Student: The target is the DUF3297 family protein from Comamonas, and the binder is a nanobody, with residues counted straight along each chain.
Target sequence: MTQPTERPALPDHLSIDPRSPHFVAAVFEHDVGIRFNGQERQDVEEYCVSEGWVKVPAGKTLDRKGRPLLMKLKGTVEAYYR
Starting design: QVQLQESGGGLVQPGGSLRLSCAASGSIVSRYNRGWYRQDPGKGRELVALISPSDSPYYAGSVKGRFTISRDNAKNTVYLEMSSLKPEDTAVYYCNAMPPSLSNLRQQFWGQGTQVTVSS

Here is the predicted structure of the unmutated complex.
Amino acid sequence: MTQPTERPALPDHLSIDPRSPHFVAAVFEHDVGIRFNGQERQDVEEYCVSEGWVKVPAGKTLDRKGRPLLMKLKGTVEAYYR
Amino acid sequence: QVQLQESGGGLVQPGGSLRLSCAASGSIVSRYNRGWYRQDPGKGRELVALISPSDSPYYAGSVKGRFTISRDNAKNTVYLEMSSLKPEDTAVYYCNAMPPSLSNLRQQFWGQGTQVTVSS
């Protein structure tokens, strides 16, 4: 069930993949920004702030289910609402 | 500019079937997650079904086994086949195109909605 009247706090771990247990649909009604090592990234598909990583596409290579091959980058992660 | 247009809503009896369509202008949406949400008056939107660019579907538990989402990229159109409809499926159904990136959600697009009413 969504929370239509209140913007949720951004989760520590968030994924754009609806099959992930870290998918939180209510967050996606809002505009989210991700900084990695102090720089904005436009290609983040998953992050975890406490563990300090983001997952981003590794070029245009796809796995056997047609999803982009992702690479995990370790560093400082900030997530915020724009 | 991408625009989404839903069609196929209407009034059906319980146990009936409907097929919703969502045509999109613009080929860029072939790389987007495409989906259907629904909303009752006074409630928030809930995700009903989503299909990835690789045609991998996701369904909410309340519709799994009854609804089928599919995508035709040649027509930039997604479909929601709804069967065994129940009164609780009554809602406005919105189609959505959402980029596969957390940091680019401003580029998601919504249709204007189509009413589905399941009533005897």
The structures and binding outcomes we discuss all come from a structure prediction model, and nothing here is measured. Trial 1 is S54A. Ser54 sits in CDR2, where its side chain hydrogen-bonds to the backbone of the target's Lys65 and rests against Gly66. Should I expect S54A to leave binding to the target intact, or change it?

Tutor: Leave it intact, according to the prediction. Ala54 keeps only a faint touch on the target's Gly66, and the hydrogen bond is gone, since alanine's side chain has nothing to make one with. That bond probably contributes little here. The change is not carried forward, so the starting design remains the best design so far.

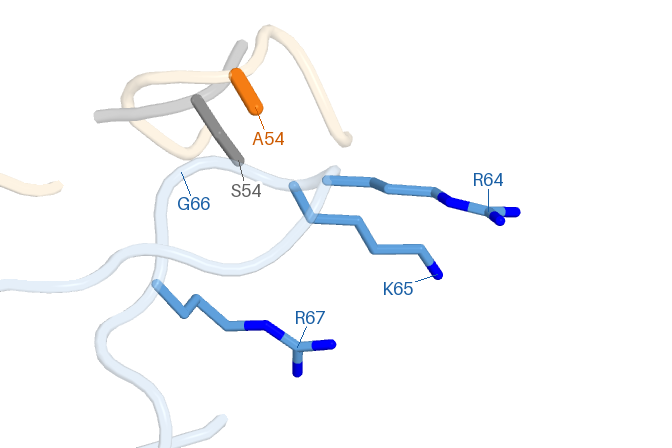
Close-up of S54A, with the old side chain in gray, the new one in orange, and the target's Arg64, Lys65, Gly66 and Arg67 in blue. Here and below, any dashes link polar atoms that lie close in one sampled model; only those that persist from model to model count as bonds in the text.

Student: Trial 2 moves to CDR3 with S103L. Ser103 packs against the target's Gln42, its side chain hydrogen-bonds to the backbone of Arg41, and its own backbone hydrogen-bonds to Arg82. Can I order S103L without worrying about losing binding?

Tutor: No, binding likely drops. The model does not settle on a trustworthy placement for this variant, so I can't list new contacts. A likely reason is that leucine is bulkier than serine and cannot form the side-chain hydrogen bond to Arg41. The best design so far stays as it is, with Ser103.

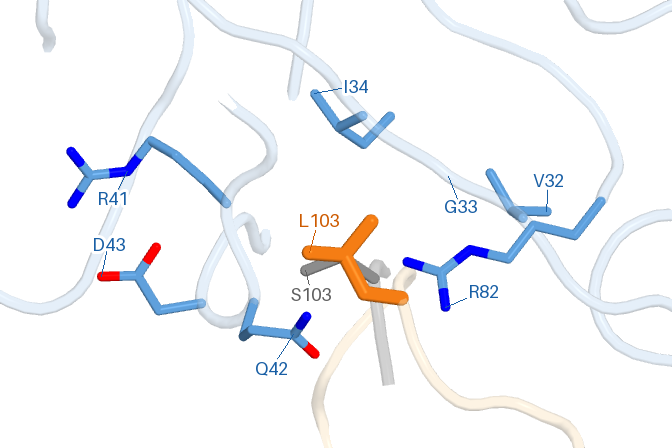
Close-up of S103L with the target's Val32, Gly33, Ile34, Arg41, Gln42, Asp43 and Arg82.

Student: Trial 3 is Y58I, back in CDR2. Tyr58 lies against the target's Pro18, in a loop. Before I put Y58I on the order sheet, tell me: does it hurt binding to the target?

Tutor: No, it's predicted to be essentially neutral. Ile58 still packs on Pro18 and reaches Arg19 as well. Elsewhere, the binder's Asn33 gains contacts with Ile16 and Pro18, while Leu102 loses its packing on Val44 and Ser103 loses its backbone hydrogen bond to Arg82. Isoleucine is greasy too, which probably suits a proline surface about as well as tyrosine does. Tyr58 stays in the best design so far.

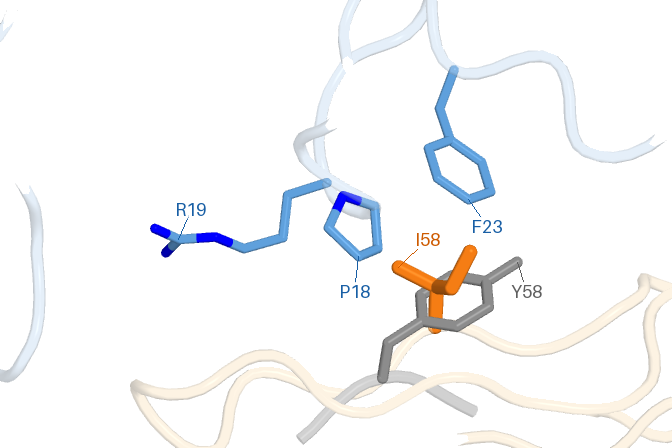
Close-up of Y58I with the target's Pro18, Arg19 and Phe23.

Student: Trial 4 tries Y58F at the same place, so the starting contact is again Tyr58 on the target's Pro18. True or false: Y58F strengthens binding to the target.

Tutor: False; predicted binding is essentially unchanged. Phe58 packs on Pro18 just as the tyrosine does. The only chemical difference is the lost hydroxyl, and the model shows that hydroxyl making no hydrogen bond to the target, so its removal plausibly costs nothing. The best design so far is still the starting one.

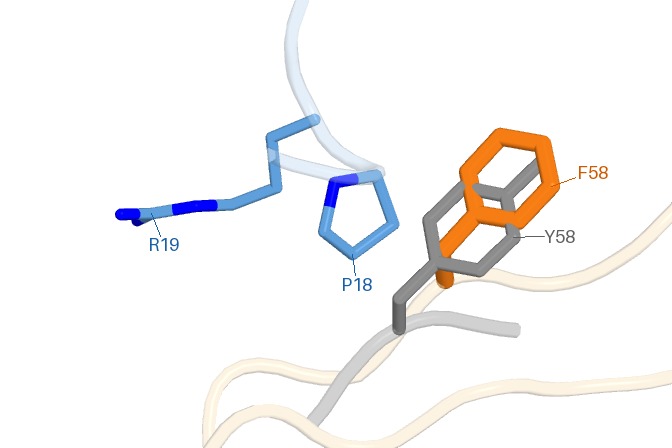
Close-up of Y58F with the target's Pro18 and Arg19.

Student: Trial 5 is L50F. Leu50, also in CDR2, packs on that same Pro18 of the target. Should I expect L50F to leave binding to the target intact, or change it?

Tutor: Leave it intact, as far as the model can tell. Phe50 takes over the packing on Pro18. Away from the change, the binder's Arg106 now lies against the target's Arg82, a pairing of like charges that is unlikely to help. Swapping one greasy side chain for a larger one seems to gain nothing at this spot. Leu50 is kept.

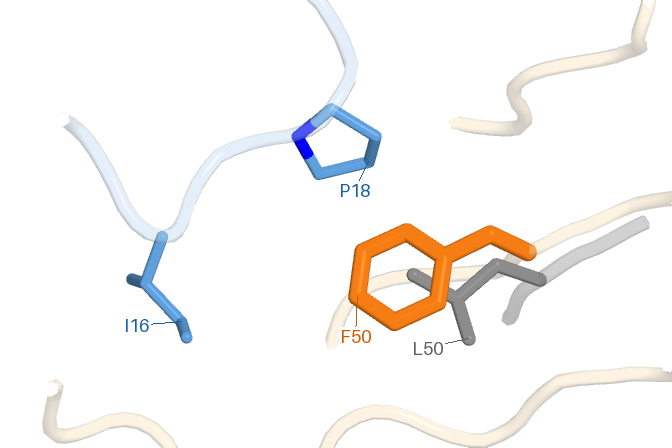
Close-up of L50F with the target's Ile16 and Pro18.

Student: Trial 6 is N104F, in CDR3 beside Ser103. Asn104 makes only slight contact with the target's Gln42. Can I order N104F without worrying about losing binding?

Tutor: Yes, binding should hold steady by the prediction, but with a caveat: the model gives no reliable placement for this variant, so what Phe104 touches is unknown. The contacts therefore can't explain the result. At most, the original asparagine has little contact to lose. The change is not kept.

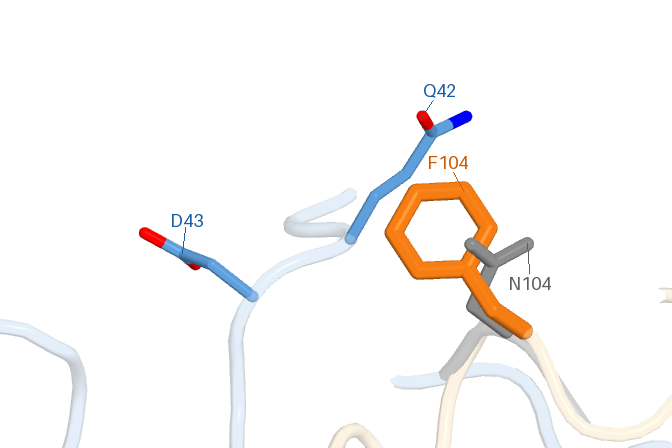
Close-up of N104F with the target's Gln42 and Asp43.

Student: Trial 7 returns to Ser54 with S54D. As before, the serine hydrogen-bonds to the backbone of the target's Lys65 and packs on Gly66. Before I put S54D on the order sheet, tell me: does it hurt binding to the target?

Tutor: No, the prediction is that it actually helps. Asp54 forms salt bridges with the target's Arg19 and Arg67 and packs on Lys65 and Arg67. The likely reason is charge: a negative side chain now faces a positively charged patch, something neither serine nor alanine offers. S54D is carried forward, and the design containing it becomes the best design so far.

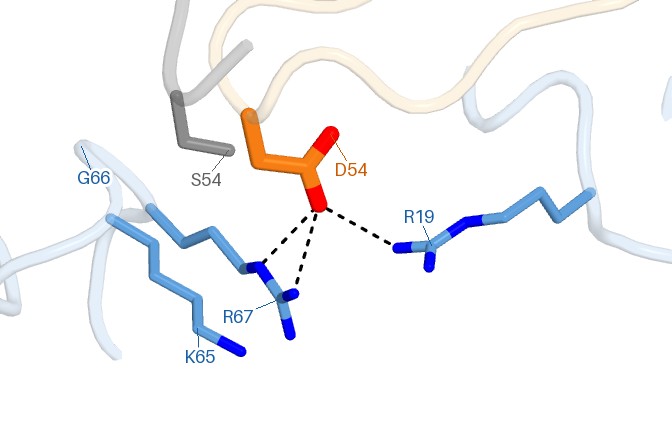
Close-up of S54D with the target's Arg19, Lys65, Gly66 and Arg67.

Student: Trial 8 is S103F, made in the design with Asp54. There, Ser103 packs on the target's Ile34 and Gln42, its side chain hydrogen-bonds to the backbone of the stretch from Arg41 to Val44, and its backbone still bonds to Arg82. True or false: S103F strengthens binding to the target.

Tutor: False; binding is predicted to get weaker. Again there is no dependable placement, so the new contacts stay unknown. Phenylalanine is much larger than serine and can't replace its side-chain hydrogen bonds, which probably explains the drop, as with leucine. Ser103 stays.

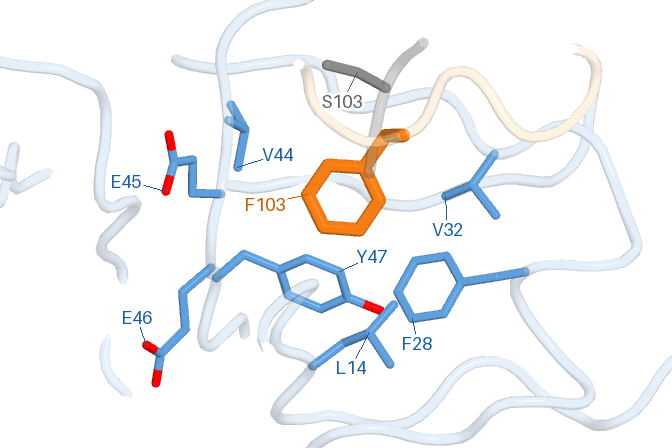
Close-up of S103F with the target's Leu14, Phe28, Val32, Val44, Glu45, Glu46 and Tyr47.

Student: Trial 9 is Y58L. In the current design Tyr58 packs on both Pro18 and Phe23 of the target. Should I expect Y58L to leave binding to the target intact, or change it?

Tutor: Leave it intact, the model suggests. Leu58 holds on to both Pro18 and Phe23. Around it, the binder's Met98 gains packing on Phe23 while Leu47 loses its own. Another greasy side chain seems to do the same job here, in line with the isoleucine and phenylalanine results. The change is not carried forward.

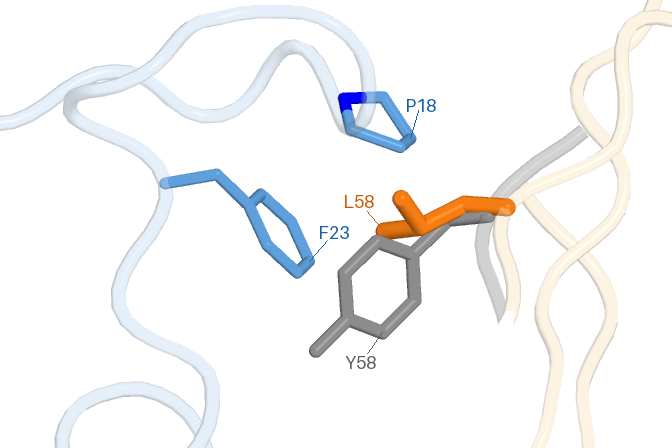
Close-up of Y58L with the target's Pro18 and Phe23.

Student: Trial 10 is S103W. The serine's contacts are those from trial 8: packing on the target's Ile34 and Gln42, side-chain hydrogen bonds to the backbone from Arg41 to Val44, and a backbone bond to Arg82. Can I order S103W without worrying about losing binding?

Tutor: No, binding likely drops, by the same kind of prediction. The model can't place this variant with confidence either. Tryptophan can form a hydrogen bond, unlike leucine or phenylalanine, so sheer size is the more probable problem. The best design so far keeps Ser103.

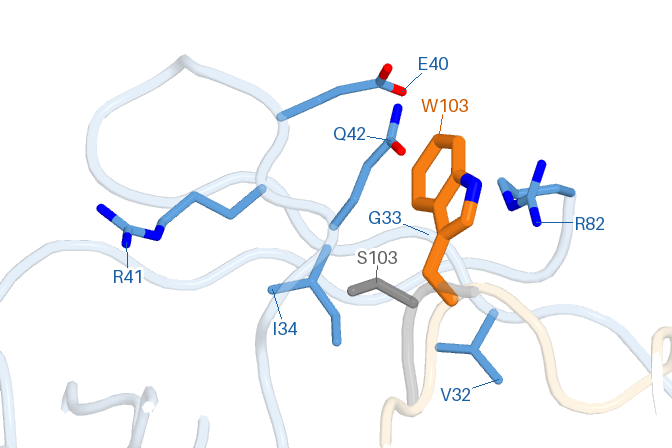
Close-up of S103W with the target's Val32, Gly33, Ile34, Glu40, Arg41, Gln42 and Arg82.

Student: Trial 11 is L102I, next door in CDR3. Leu102 is well buried against the target: it packs on Leu14, Ser15, Ile16, Phe28, Ile34, Glu45, Glu46 and Tyr47, and pairs backbone to backbone with Val44. Before I put L102I on the order sheet, tell me: does it hurt binding to the target?

Tutor: No, the model expects it to help. Ile102 keeps the backbone pairing with Val44 and the packing on Leu14, Ser15, Ile16, Glu45 and Tyr47. It gains Val32 but loses Phe28, Ile34 and Glu46. That is no larger a contact set, so the contacts don't explain the gain; they show only that a greasy side chain of similar size still fits. L102I joins S54D in the best design so far.

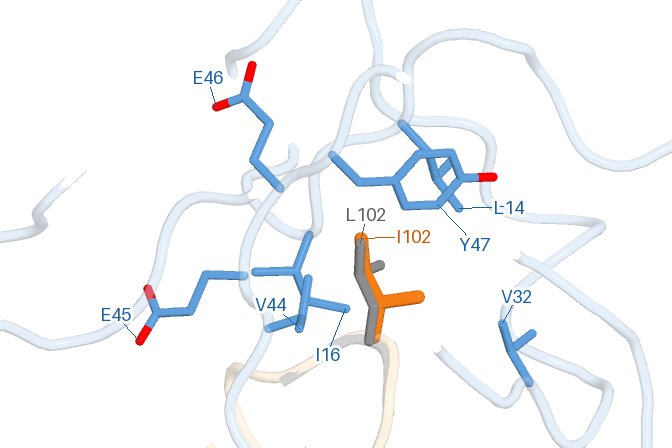
Close-up of L102I with the target's Leu14, Ile16, Val32, Val44, Glu45, Glu46 and Tyr47.

Student: Trial 12 makes two changes at once, S56G in CDR2 and N104S in CDR3. Ser56 packs on the target's Arg19, and Asn104 just grazes Gln42. True or false: S56G and N104S together strengthen binding to the target.

Tutor: False; binding is essentially unchanged in the prediction. Gly56 only skims Pro18 and Arg19, and Ser104 still grazes Gln42. Ser103 loses several contacts with Gln42 and Asp43, while the binder's Tyr37 and Leu47 gain contacts with Glu29 and Ile102 gains Phe28. These losses and gains may offset each other, but the pair can't tell us what either change does alone. Neither is kept.

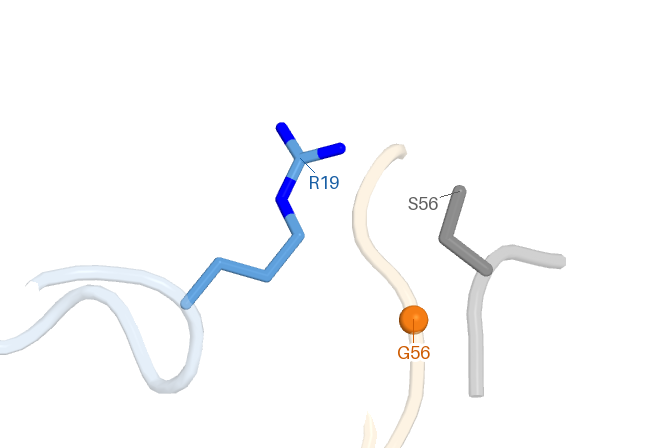
Close-up of S56G with the target's Arg19.

Student: Trial 13 is Q108N, near the end of CDR3. The side chain of Gln108 hydrogen-bonds to the backbone of the target's Phe28, in a helix. Should I expect Q108N to leave binding to the target intact, or change it?

Tutor: Change it, for the better, the model predicts. Asn108 itself has no lasting contact with the target. Instead, the binder's Tyr37 hydrogen-bonds to the backbone of Phe28 and packs on Glu29, and Leu47 forms a backbone hydrogen bond to Glu29. Ser101 and Ile102 give up a few contacts. Perhaps the shorter asparagine leaves room for Tyr37, though that is only an inference. Q108N is carried forward with S54D and L102I.

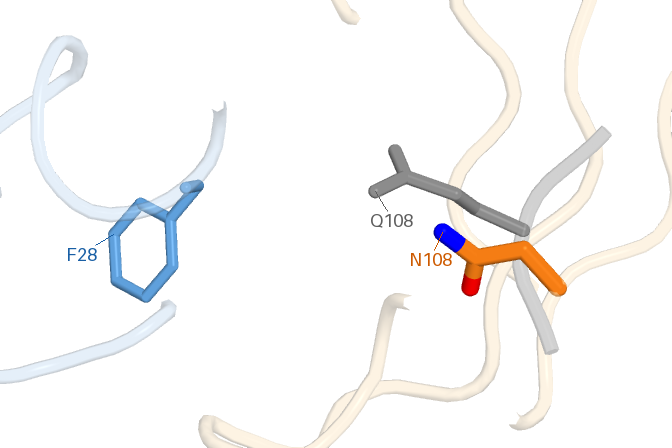
Close-up of Q108N with the target's Phe28.

Student: Trial 14 pairs Y58W in CDR2 with M98R in CDR3. Tyr58 now packs on the target's Phe23 and Ala25, while Met98 has no steady contact with the target. Can I order Y58W and M98R together without worrying about losing binding?

Tutor: Yes, binding should improve, going by the prediction. Trp58 packs on Pro18 as well as Phe23 and Ala25, and Arg98 only brushes Ile16 and Phe28. Ser103 also shifts, gaining packing on Gly33 and Ile34. Tryptophan's large aromatic surface may contribute, but the changes were not tested separately, so neither can claim the gain. Both are carried forward, and the best design so far now has S54D, L102I, Q108N, Y58W and M98R.

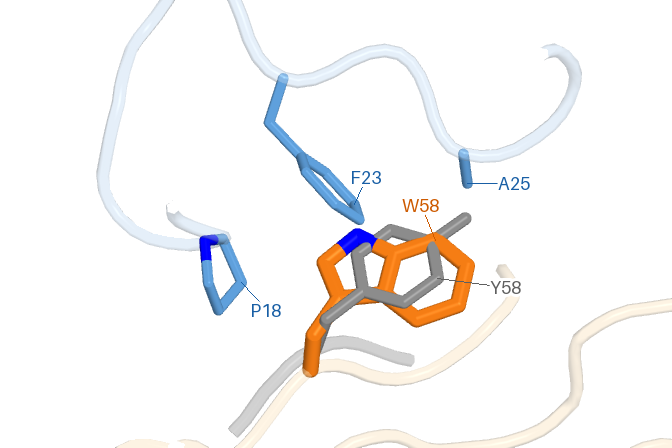
Close-up of Y58W with the target's Pro18, Phe23 and Ala25.

Student: Trial 15 is S103N. Ser103 now packs on the target's Gly33 and Ile34, with its side chain hydrogen-bonded to the backbone of Arg41 and its backbone bonded to Arg82. Before I put S103N on the order sheet, tell me: does it hurt binding to the target?

Tutor: Yes, binding suffers in the prediction. Asn103 is hardly idle: its side chain hydrogen-bonds to Glu40, Arg82 and the backbone of Arg41, and it packs on Arg41 and Gln42. But the packing on Gly33 and Ile34 disappears, as does the backbone bond to Arg82. Even a modest increase in size seems unwelcome here, despite the added polarity. Ser103 stays.

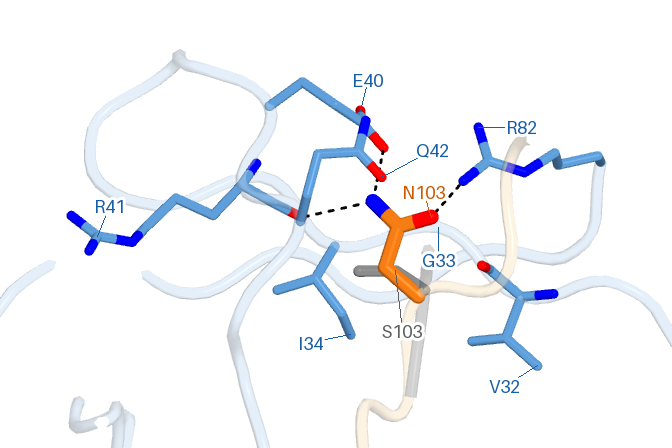
Close-up of S103N with the target's Val32, Gly33, Ile34, Glu40, Arg41, Gln42 and Arg82.

Student: Trial 16 is N33H, in CDR1. Asn33 makes only light contact with the target's Ile16. True or false: N33H strengthens binding to the target.

Tutor: False; the model has binding getting weaker. His33 actually packs more firmly on Ile16. Meanwhile Ser103 loses its backbone hydrogen bond to Arg82, and Asn104 its packing on Gln42. The larger ring may disturb the neighboring loop, but Y58I also lost that Arg82 bond without a predicted drop, so the contacts don't settle the matter. Asn33 is kept.

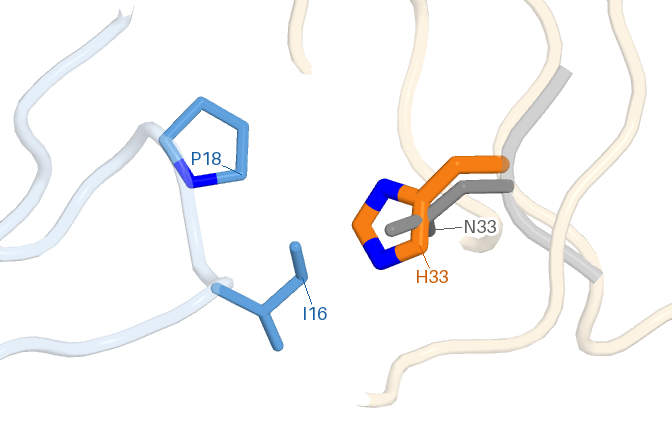
Close-up of N33H with the target's Ile16 and Pro18.

Student: Which design stands as the best overall, then?

Tutor: The one from trial 14, with S54D, Y58W, M98R, L102I and Q108N. It is predicted to bind far better than the starting design, though the model is only moderately confident in its interface, and whether it really binds is unknown.
Final design: QVQLQESGGGLVQPGGSLRLSCAASGSIVSRYNRGWYRQDPGKGRELVALISPDDSPWYAGSVKGRFTISRDNAKNTVYLEMSSLKPEDTAVYYCNARPPSISNLRQNFWGQGTQVTVSS

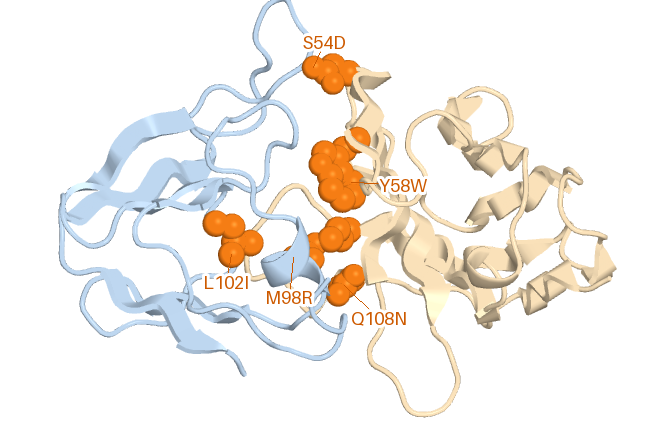
The whole final complex, with the target in pale blue, the binder in pale orange, and the side chains that differ from the start as orange spheres.

Student: What does this target want from a binder?

Tutor: At the center, the predictions favor a greasy residue at 102, buried among the target's Leu14, Phe28, Val32, Ile34 and Tyr47 and paired through its backbone with Val44. Isoleucine is favored over leucine, for reasons the contacts don't show. Beside it, position 103 calls for a small serine: leucine, phenylalanine, tryptophan and asparagine are all predicted to be worse.

At the CDR2 edge, a negative charge at 54 suits the target's basic patch. In the final model Asp54 keeps its salt bridge with Arg19, while an uncharged serine or alanine does less. Positions 50 and 58 want greasy surface against Pro18 and, in the final model, Phe23. Leucine and phenylalanine rank alike at 50, as do tyrosine, phenylalanine, leucine and isoleucine at 58. Tryptophan at 58 looks promising, but it is tested only alongside M98R.

At 108, asparagine is favored over glutamine even without touching the target, perhaps because Tyr37 can then reach Phe28 and Glu29. The predictions advise against histidine at 33, and above all against bulk at 103. Position 104 seems more forgiving, though the evidence is thin: the phenylalanine variant has no reliable placement, and serine is tried only together with S56G.